# Nanobody substitutions against a Sphingomonas DUF6527 family protein

Target, a Sphingomonas DUF6527 family protein (possibly one domain of it): MPEGVVTMGYLLVVNARASVPAVLVENLDDAPAGAFEFYTMGRGERTIGGIILKCPCGCGTATAMPFRRASDEDAWPVWSWDGNEQTPTATPSLLIYQLNEAGQIVGEHWHGFLTAGEWRSC

Starting nanobody (VHH): QVQLVESGGGLVQSGDSLRLSCTASGRDITFPYMGWYRQAPGKRRELVADIYGESNTDYADSVKGRFTISRDNTKDTVYLQMNSLKPEDTAVYYCNAANYELRAFYWGKGTQVTVSS

Here is the predicted structure of the unmutated complex.
């Protein structure tokens, strides 16, 4: 299965749990690891564009999993979502890389799956 | 660390204008995609406007004709000119920036815009 990849800047590595609840929240401020909220985009204003999430590793950094592209020229990876808002499943995996100051990948930060409302590291 | 820093929010009256700006800093990274989203209490974060490259723009229907997104091609800075503001535009406005080749995707901390009637 090809992984969906996002990157984060230079971060301290935190010990990751094997499974972390994916908890839908209204606002990510001070939310726990694995918490997420939806964002909308596109025509109709109510089309879900993806999720914003707190990294499941517990580092406190937020990233995103787009379910659709912002434009045809945006080559950002997209995930297939099962449509379940409370206990979402998305494919493929989420792979978060760590970047150095020059924008180069220097290591894996977290890798896992969003399955039935859980972040499962792999 | 890449940080997106939004500025230009504030309290204004209906019909006023504001200009938001957002600058990416902390790394020597460029962002072909930049955009503005907003979130009112109890609502989902929604796209307001985005720009890919210099001039490939898109807007939410609710802001077309009133808001204009633009960017400085040398600074990784995006602007949102908001004219004819309405109370329903009240929200926290978030900057978003992405670079597919680096697989980089970032959100700012947001700036509050409040429009009183």
């Amino acid at each position: 299965m090809p992984e969906g990849v996002v990157t984060m800047g230079y971060l301290l590595v935190v010990n990751a749990r094997a499974s972390v609840p994916a908890v839908l929240v209204e606002n990510l401020d001070d939310a726990p690891a694995g918490a997420f909220e939806f964002y909308t985009m596109g025509r109709g204003e109510r089309t879900i564009g993806g999720i914003i999430l707190k990294c499941p590793c517990g580092c406190g950094t937020a990233t995103a999993m787009p379910f659709r592209r912002a434009s045809d020229e945006d080559a950002w990876p997209v995930w297939s979502w099962d449509g379940n808002e409370q206990t979402p499943t998305a494919t493929p995996s989420l792979l978060i890389y760590q970047l150095n100051e020059a924008g180069q990948i220097v290591g894996e930060h977290w890798h896992g799956f969003l399955t039935a409302g859980e972040w499962r590291s792999c | 660390q890449v940080q997106l820093v939004e500025s230009g929010g504030g309290l204004v009256q209906s019909g006023d204008s504001l200009r938001l700006s957002c600058t990416a800093s902390g790394r020597d990274i460029t962002f072909p995609y930049m955009g503005w989203y907003r979130q009112a209490p109890g609502k989902r974060r929604e796209l307001v406007a985005d720009i890919y490259g210099e001039s490939n723009t898109d807007y939410a229907d609710s802001v077309k004709g009133r808001f204009t997104i633009s960017r400085d091609n040398t600074k990784d800075t995006v602007y949102l000119q908001m004219n004819s503001l309405k109370p329903e535009d009240t929200a926290v406005y978030y900057c978003n920036a992405a670079n597919y080749e680096l697989r980089a995707f970032y959100w700012g901390k947001g700036t509050q815009v409040t429009v009183s009637s």

Residues were numbered sequentially along each chain, not by an antibody scheme. All structures and binding outcomes here were computed, not measured.

In the starting model, binder framework residues Y37, Q39, R44, R45 and L47 lay along the target strand from E37 to M41, with R44 and R45 forming salt bridges to target E85 and E37. The binder's CDR3 rested on a largely nonpolar patch of target A64, P66, W76 and P77, and its CDR1 reached the target loop from N100 to G103. This nanobody was the first working design.

## 1. D28→Y and Y100→V

Binder D28 in CDR1 grazed target E101, while Y100 in CDR3 packed against target A75, W76 and P77. Benchmarked against the working design, the variant ranked about equally for predicted binding.

Y28 lay against target E101 and A102, V100 kept W76 and P77 but lost A75, and binder Y94 gained a hydrogen bond to target N27. Gains and losses may have cancelled. Neither substitution was kept.

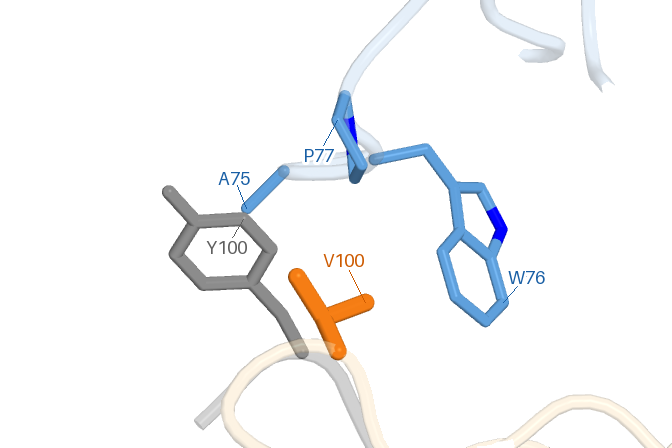
Y100→V beside target A75, W76 and P77, with the old side chain gray, the new one orange and target residues blue. Dashes in these pictures mark polar contacts in a single prediction; the text goes by what most predictions agree on, which may be fewer bonds.

## 2. R103→Q and F105→N

In CDR3, R103 had no stable target contact, and F105 packed against target A64, P66 and W76. With both substitutions, the complex was predicted to form far more readily.

Q103 settled against target Y97, while N105 only brushed target A62, T63 and A64. Binder Y52 gained contact with target W76, and binder W107 with target A62. Shedding an unpaired charge and a bulky ring may have let the loop seat better, though their effects could not be separated. This became the working design.

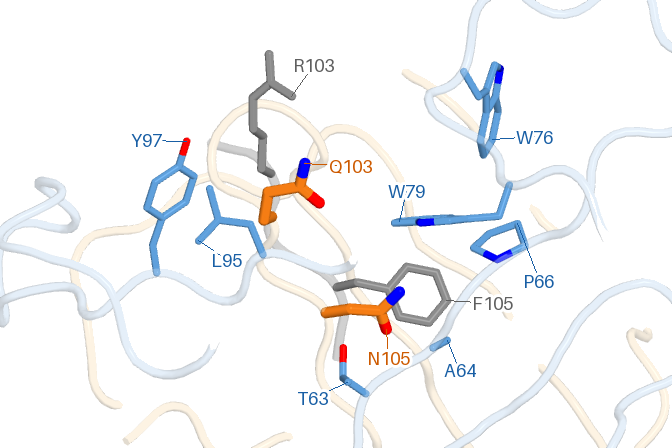
R103→Q and F105→N among target T63, A64, P66, W76, W79, L95 and Y97.

## 3. D28→N and N105→Y

Binder D28 now shared a backbone hydrogen bond with target E101 and touched target A102; N105 lightly met target A62 to A64. Predicted binding was essentially unaffected by substituting both.

N28 preserved the contacts of D28. Y105 hydrogen-bonded through its backbone to target T63 and packed against A64 and P66, so a ring could still fit here, without evident benefit. The working design stood.

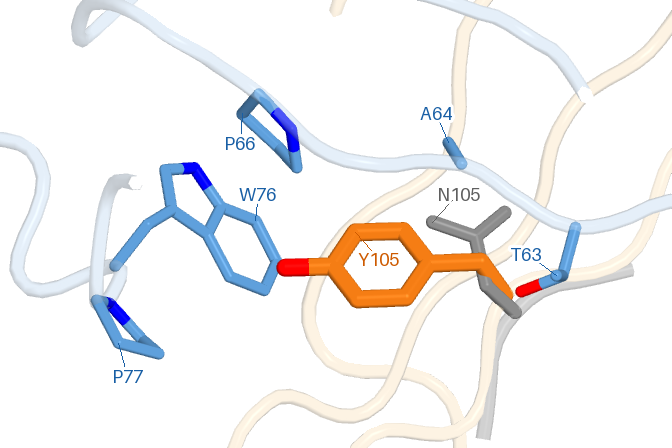
N105→Y with target T63, A64, P66, W76 and P77.

## 4. P32→D

Binder P32 in CDR1 made no lasting contact with the target. Against the working design, the aspartate variant ranked far lower for predicted binding.

No reliable binding arrangement emerged. Proline restricts the backbone and may have shaped CDR1 in this sequence, but the contacts offered no explanation. P32 stayed.

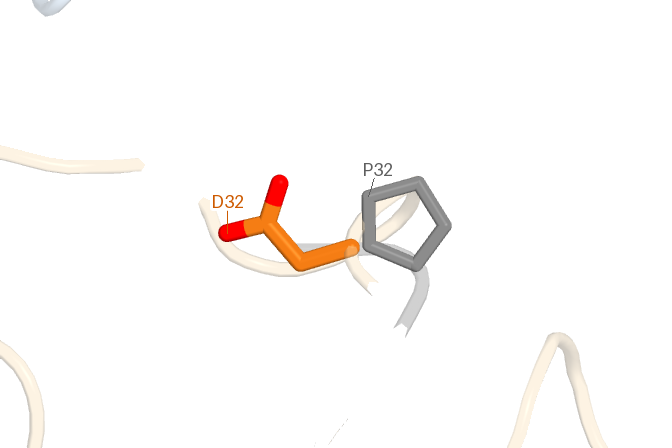
P32→D, with no target residue near enough to be drawn.

## 5. Q103→W and N105→L

Binder Q103 rested on target Y97, and N105 skimmed target A62 to A64. With these two CDR3 residues replaced, the complex was expected to form much less readily.

The variant could not be placed on the target with confidence. Two larger hydrophobic side chains may have disturbed the loop, but neither could be singled out. Both were dropped.

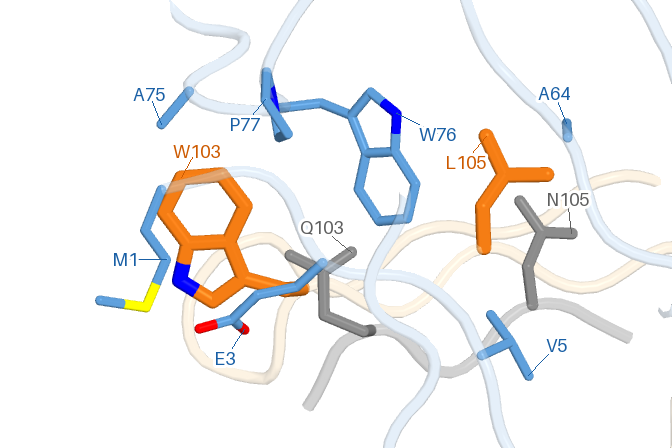
Q103→W and N105→L with target M1, E3, V5, A64, A75, W76 and P77.

## 6. D28→Y and N105→R

Binder D28 held target E101 and A102, while N105 sat loosely by target A62 to A64. Modelled binding was greatly diminished by this pair.

No dependable complex was obtained. Since Y28 had been tolerated in design 1, suspicion fell on R105, a long, charged side chain beside a mostly nonpolar patch, although it was not tested alone. The pair was discarded.

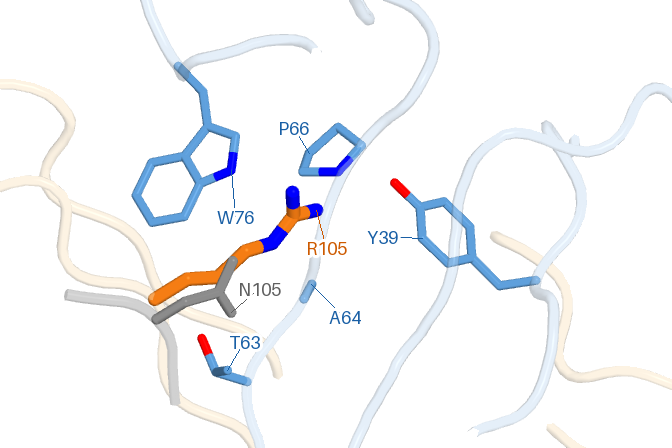
N105→R with target Y39, T63, A64, P66 and W76.

## 7. D28→E

Binder D28 bonded backbone to backbone with target E101 and packed against target A102. Compared with the working design, the glutamate variant ranked higher for predicted binding.

E28 made the same contacts, so they did not account for the gain. Its extra methylene may have given the carboxylate more freedom to avoid the like charge of target E101. E28 entered the working design.

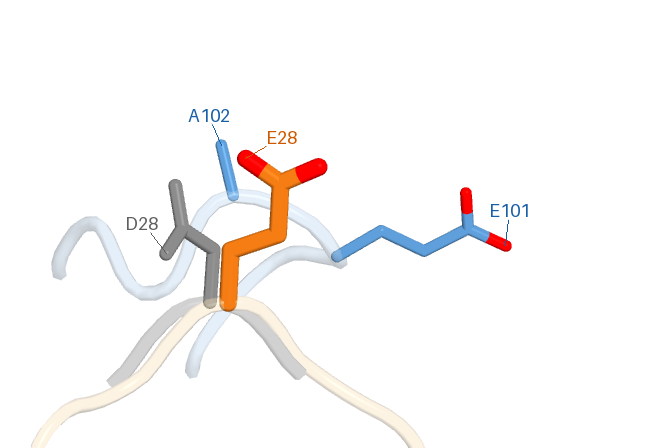
D28→E beside target E101 and A102.

## 8. Y100→F

Binder Y100 lay on target A75, W76 and P77. With phenylalanine in its place, the complex was predicted to form about as readily.

F100 kept target A75 and W76 but lost P77. The tyrosine hydroxyl seemed dispensable, with nonpolar packing on W76 common to tyrosine, phenylalanine and valine. The working design retained Y100.

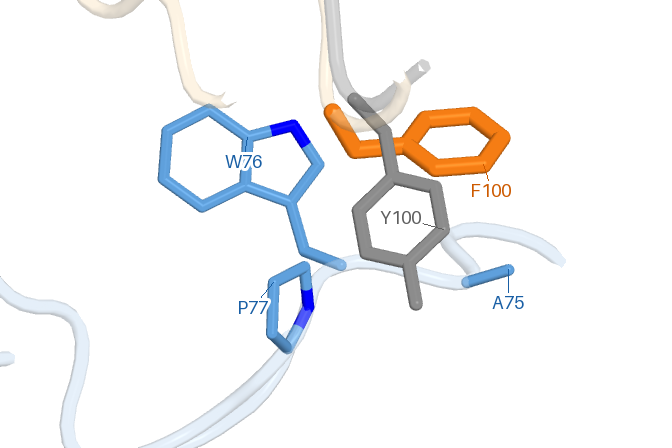
Y100→F against target A75, W76 and P77.

## 9. Y33→F and L102→N

Binder Y33 in CDR1 packed against target W76, and L102 in CDR3 against target I105. Predicted binding was sharply reduced by the two substitutions.

The model gave no trustworthy placement. Asparagine is a poor partner for an aliphatic side chain like isoleucine, but the missing hydroxyl at binder position 33 could also have contributed. Neither was carried forward.

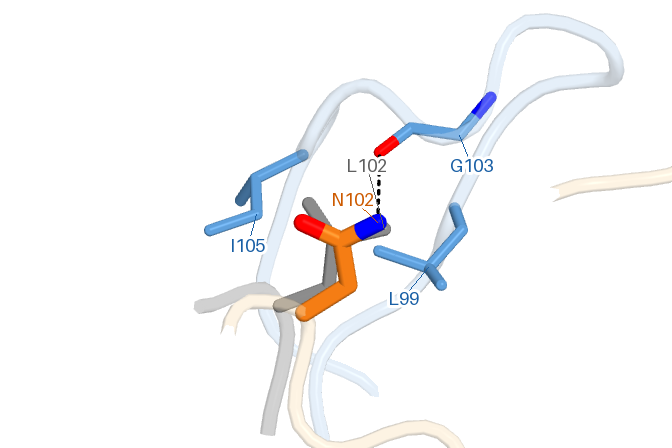
L102→N near target L99, G103 and I105.

## 10. Y52→V and N105→Y

Binder Y52 in CDR2 leaned on target W76, and the backbone of N105 now hydrogen-bonded to target T63. Benchmarked against the working design, the variant ranked far lower for computed binding.

V52 left target W76 and only grazed D74. Y105 packed on target A64 and P66 without the T63 bond. Binder W107 lost target A62, while binder D58 gained target R43. As Y105 had been tolerated in design 3, losing the ring at position 52 was the likelier cause. Both were set aside.

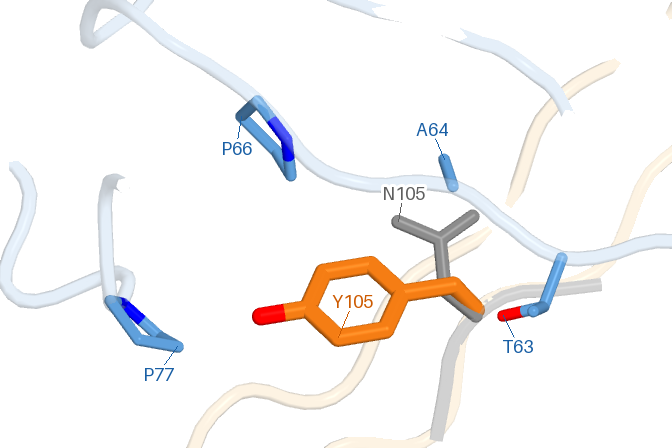
N105→Y beside target T63, A64, P66 and P77.

## 11. D50→E and N56→D

In CDR2, D50 had slight contact with target A70, and N56 with target S71 and E73. With both substituted, the complex was expected to form about as readily.

E50 reached a salt bridge with target R43, while D56 had no stable partner. The exposed ion pair may have been worth little, or was offset by placing an acid near target E73. The working design was unchanged.

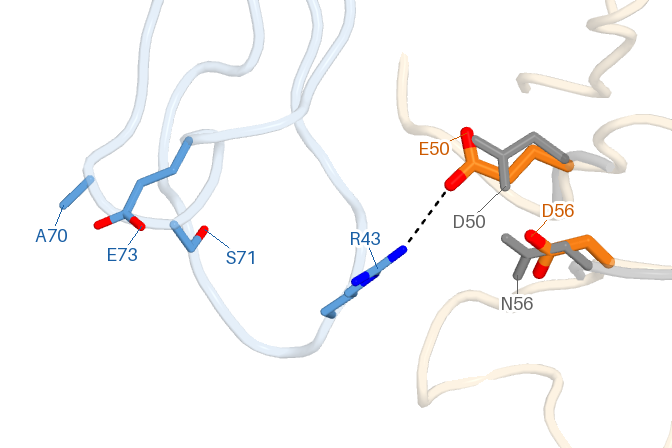
D50→E and N56→D with target R43, A70, S71 and E73.

## 12. N105→S

Binder N105 hydrogen-bonded to target T63 through its backbone. Modelled binding was practically unaffected by the change to serine.

S105 kept that bond, suggesting that another small polar residue could support the same backbone geometry. N105 remained.

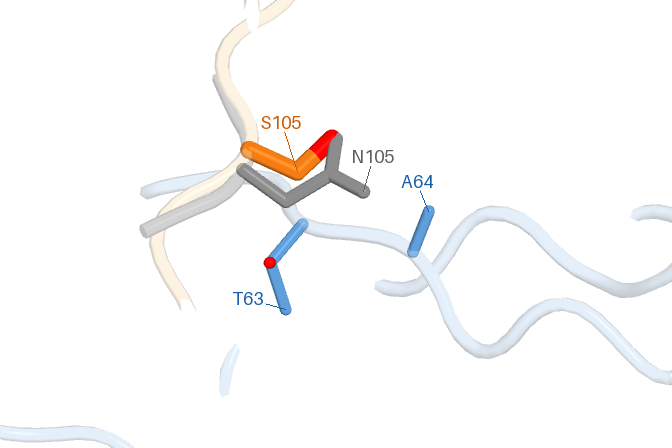
N105→S next to target T63 and A64.

## 13. Y33→W and L102→Q

Binder Y33 touched target W76, and L102 touched target I105. Set against the working design, the variant ranked much lower for predicted binding.

Its position on the target was uncertain. As in design 9, an amide had replaced the leucine, plausibly costing hydrophobic contact, although the larger ring at position 33 might itself have fitted poorly. Neither was adopted.

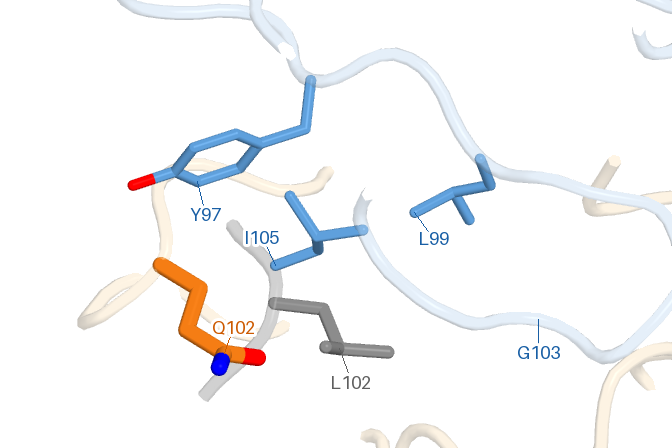
L102→Q with target Y97, L99, G103 and I105.

## 14. Y33→F

Binder Y33, which packed against target W76, was substituted alone. With phenylalanine there, the complex was predicted to form less readily.

F33 had no persistent target contact, and binder D61 lost its packing on target R43. The hydroxyl may have helped position the ring. The drop was smaller than in design 9, implying that L102→N had added harm there. Y33 stayed.

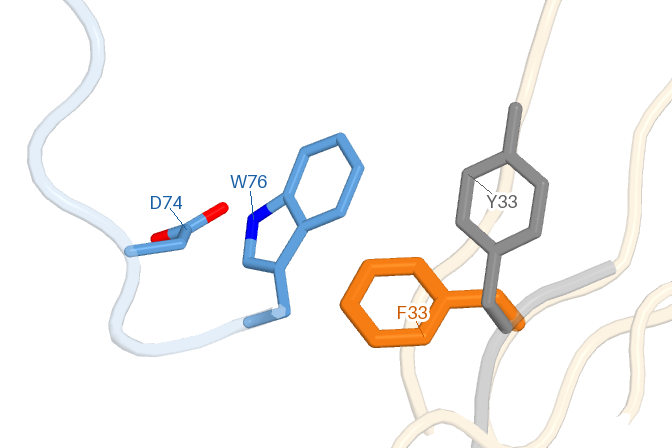
Y33→F near target D74 and W76.

## 15. P32→D and Y100→F

Binder P32 had no steady partner on the target, while Y100 covered target A75, W76 and P77. Predicted binding was enhanced by the pair.

D32 also stayed off the target, and F100 packed only on W76. Binder D58 gained contact with target R43, and binder I29 lost target G103. These shifts did not explain the gain. Y100→F alone had been neutral, and P32→D very unfavorable before E28 was present, so the effect apparently depended on the surrounding sequence. Both joined the working design.

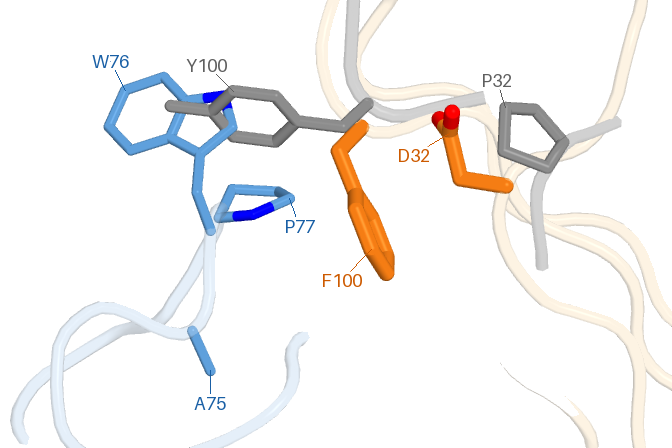
P32→D and Y100→F, with target A75, W76 and P77.

## 16. Y59→F and Y106→R

Binder Y59 in CDR2 brushed target R43, and Y106 in CDR3 brushed target A62 and L99. Relative to the working design, the variant ranked far lower for predicted binding.

F59 lost its contact, and R106 packed on target T61. Binder R27 came away from target L99, and E28 lost its backbone bond to target E101. Y106 may have braced CDR1 against this loop, though the substitutions were not separated. Both were rejected.

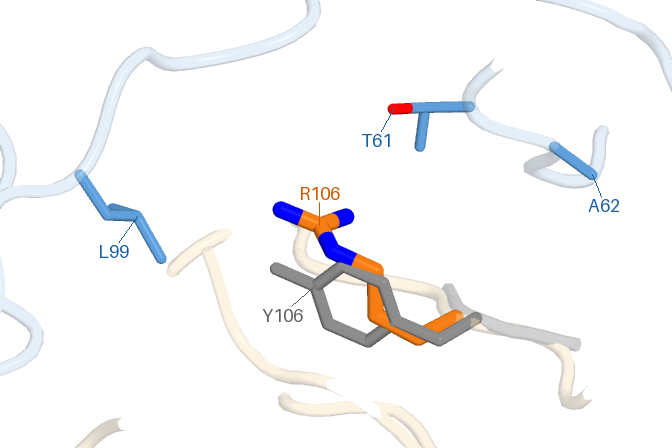
Y106→R with target T61, A62 and L99.

## 17. N105→I

Binder N105 had a backbone bond to target T63 and packed against target A64. With isoleucine there, the complex was expected to form far less readily.

I105 kept both contacts and added target P66 and W76, and binder R45 gained a backbone bond to target T40. However, binder Q103 lost target Y97 and binder D61 lost target R43. Since tyrosine had fitted in design 3, β-branching was a likelier problem than size, perhaps shifting CDR3. N105 was retained.

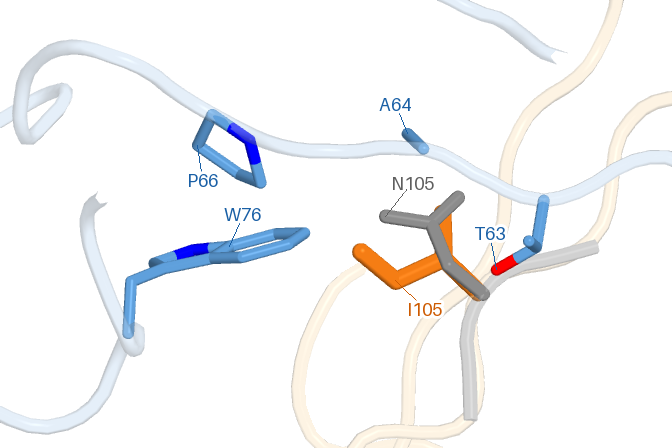
N105→I among target T63, A64, P66 and W76.

## 18. R27→D

Binder R27 in CDR1 hydrogen-bonded to the backbone of target L99 and N100 and packed along both and E101. Computed binding was strongly diminished by the charge reversal.

D27 held no stable contact. Aspartate is short, cannot donate hydrogen bonds to backbone carbonyls, and was probably repelled by target E101. R27 stayed.

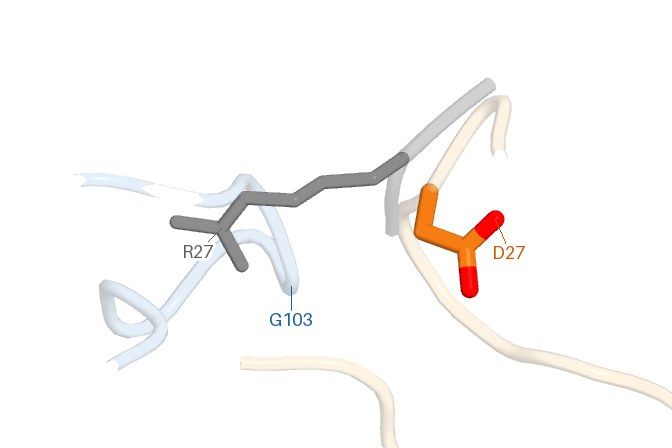
R27→D with target G103, the old binder overlaid on the new pose.

## 19. R27→K and N105→A

Binder R27 gripped target L99 to E101, and N105 met target T63 and A64. Benchmarked against the working design, the variant ranked far lower for predicted binding.

K27 touched only target A102, and A105 kept the T63 bond but lost A64. Binder E28 lost target E101 and A102, and binder Y94 lost its bond to target N27. Positive charge alone seemed unable to replace arginine's several hydrogen-bond donors, although A105 may have contributed. Neither was kept.

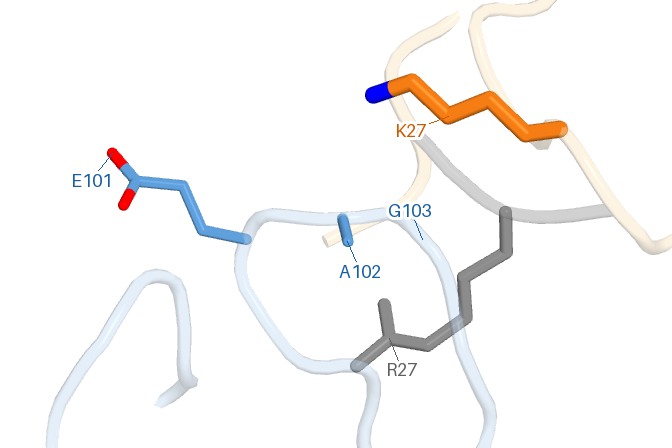
R27→K with target E101, A102 and G103, the old binder overlaid on the new pose.

## The resulting nanobody

Design 15 was the best overall: QVQLVESGGGLVQSGDSLRLSCTASGREITFDYMGWYRQAPGKRRELVADIYGESNTDYADSVKGRFTISRDNTKDTVYLQMNSLKPEDTAVYYCNAANFELQANYWGKGTQVTVSS

It carried D28→E, P32→D, Y100→F, R103→Q and F105→N. Its predicted binding was far better than that of the starting nanobody, and its interface was modelled with confidence.

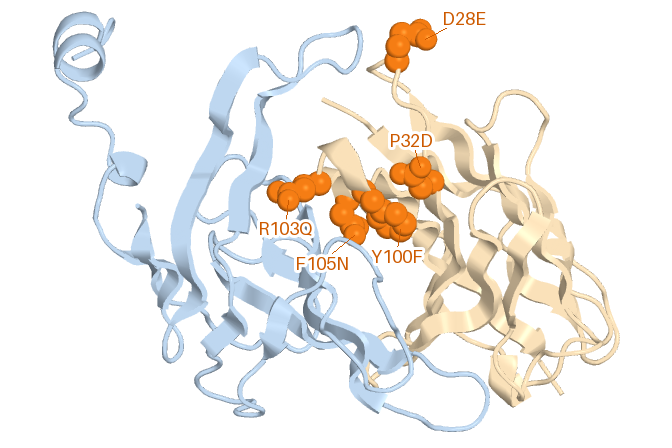
The final complex, with the target pale blue, the binder pale orange and side chains that differ from the start as orange spheres.

## What the predictions favored against this target

The binder's framework supplied a broad base that was never varied. R45 and L47 paired with the backbone of target T40, R44 and R45 formed salt bridges with target E85 and E37, and Y37 and W107 packed on target Y39 and I52. Binder Q39 and Y94 hydrogen-bonded to target N27, while D58 and D61 engaged target R43.

In CDR1, the predictions favored arginine at 27 to bind the backbone of target L99 and N100, glutamate at 28 beside target E101, and tyrosine at 33. In CDR3, they favored a nonpolar face at 100 on target W76, leucine at 102 against target L99 and I105, and glutamine at 103, which packed on target Y97 and bonded to the backbone of target L95. Asparagine or serine suited position 105 beside target T63. D32 helped only in the company of E28 and F100.

The predictions argued against aspartate at binder position 27, phenylalanine at 33 and isoleucine at 105. With less certainty, since these came in pairs, they also disfavored lysine at 27, valine at 52, amides at 102, tryptophan at 103, leucine at 105 and arginine at 105 or 106. Extra packing or a new salt bridge did not by itself improve predicted binding, and some of the largest losses came with disrupted contacts elsewhere in the interface.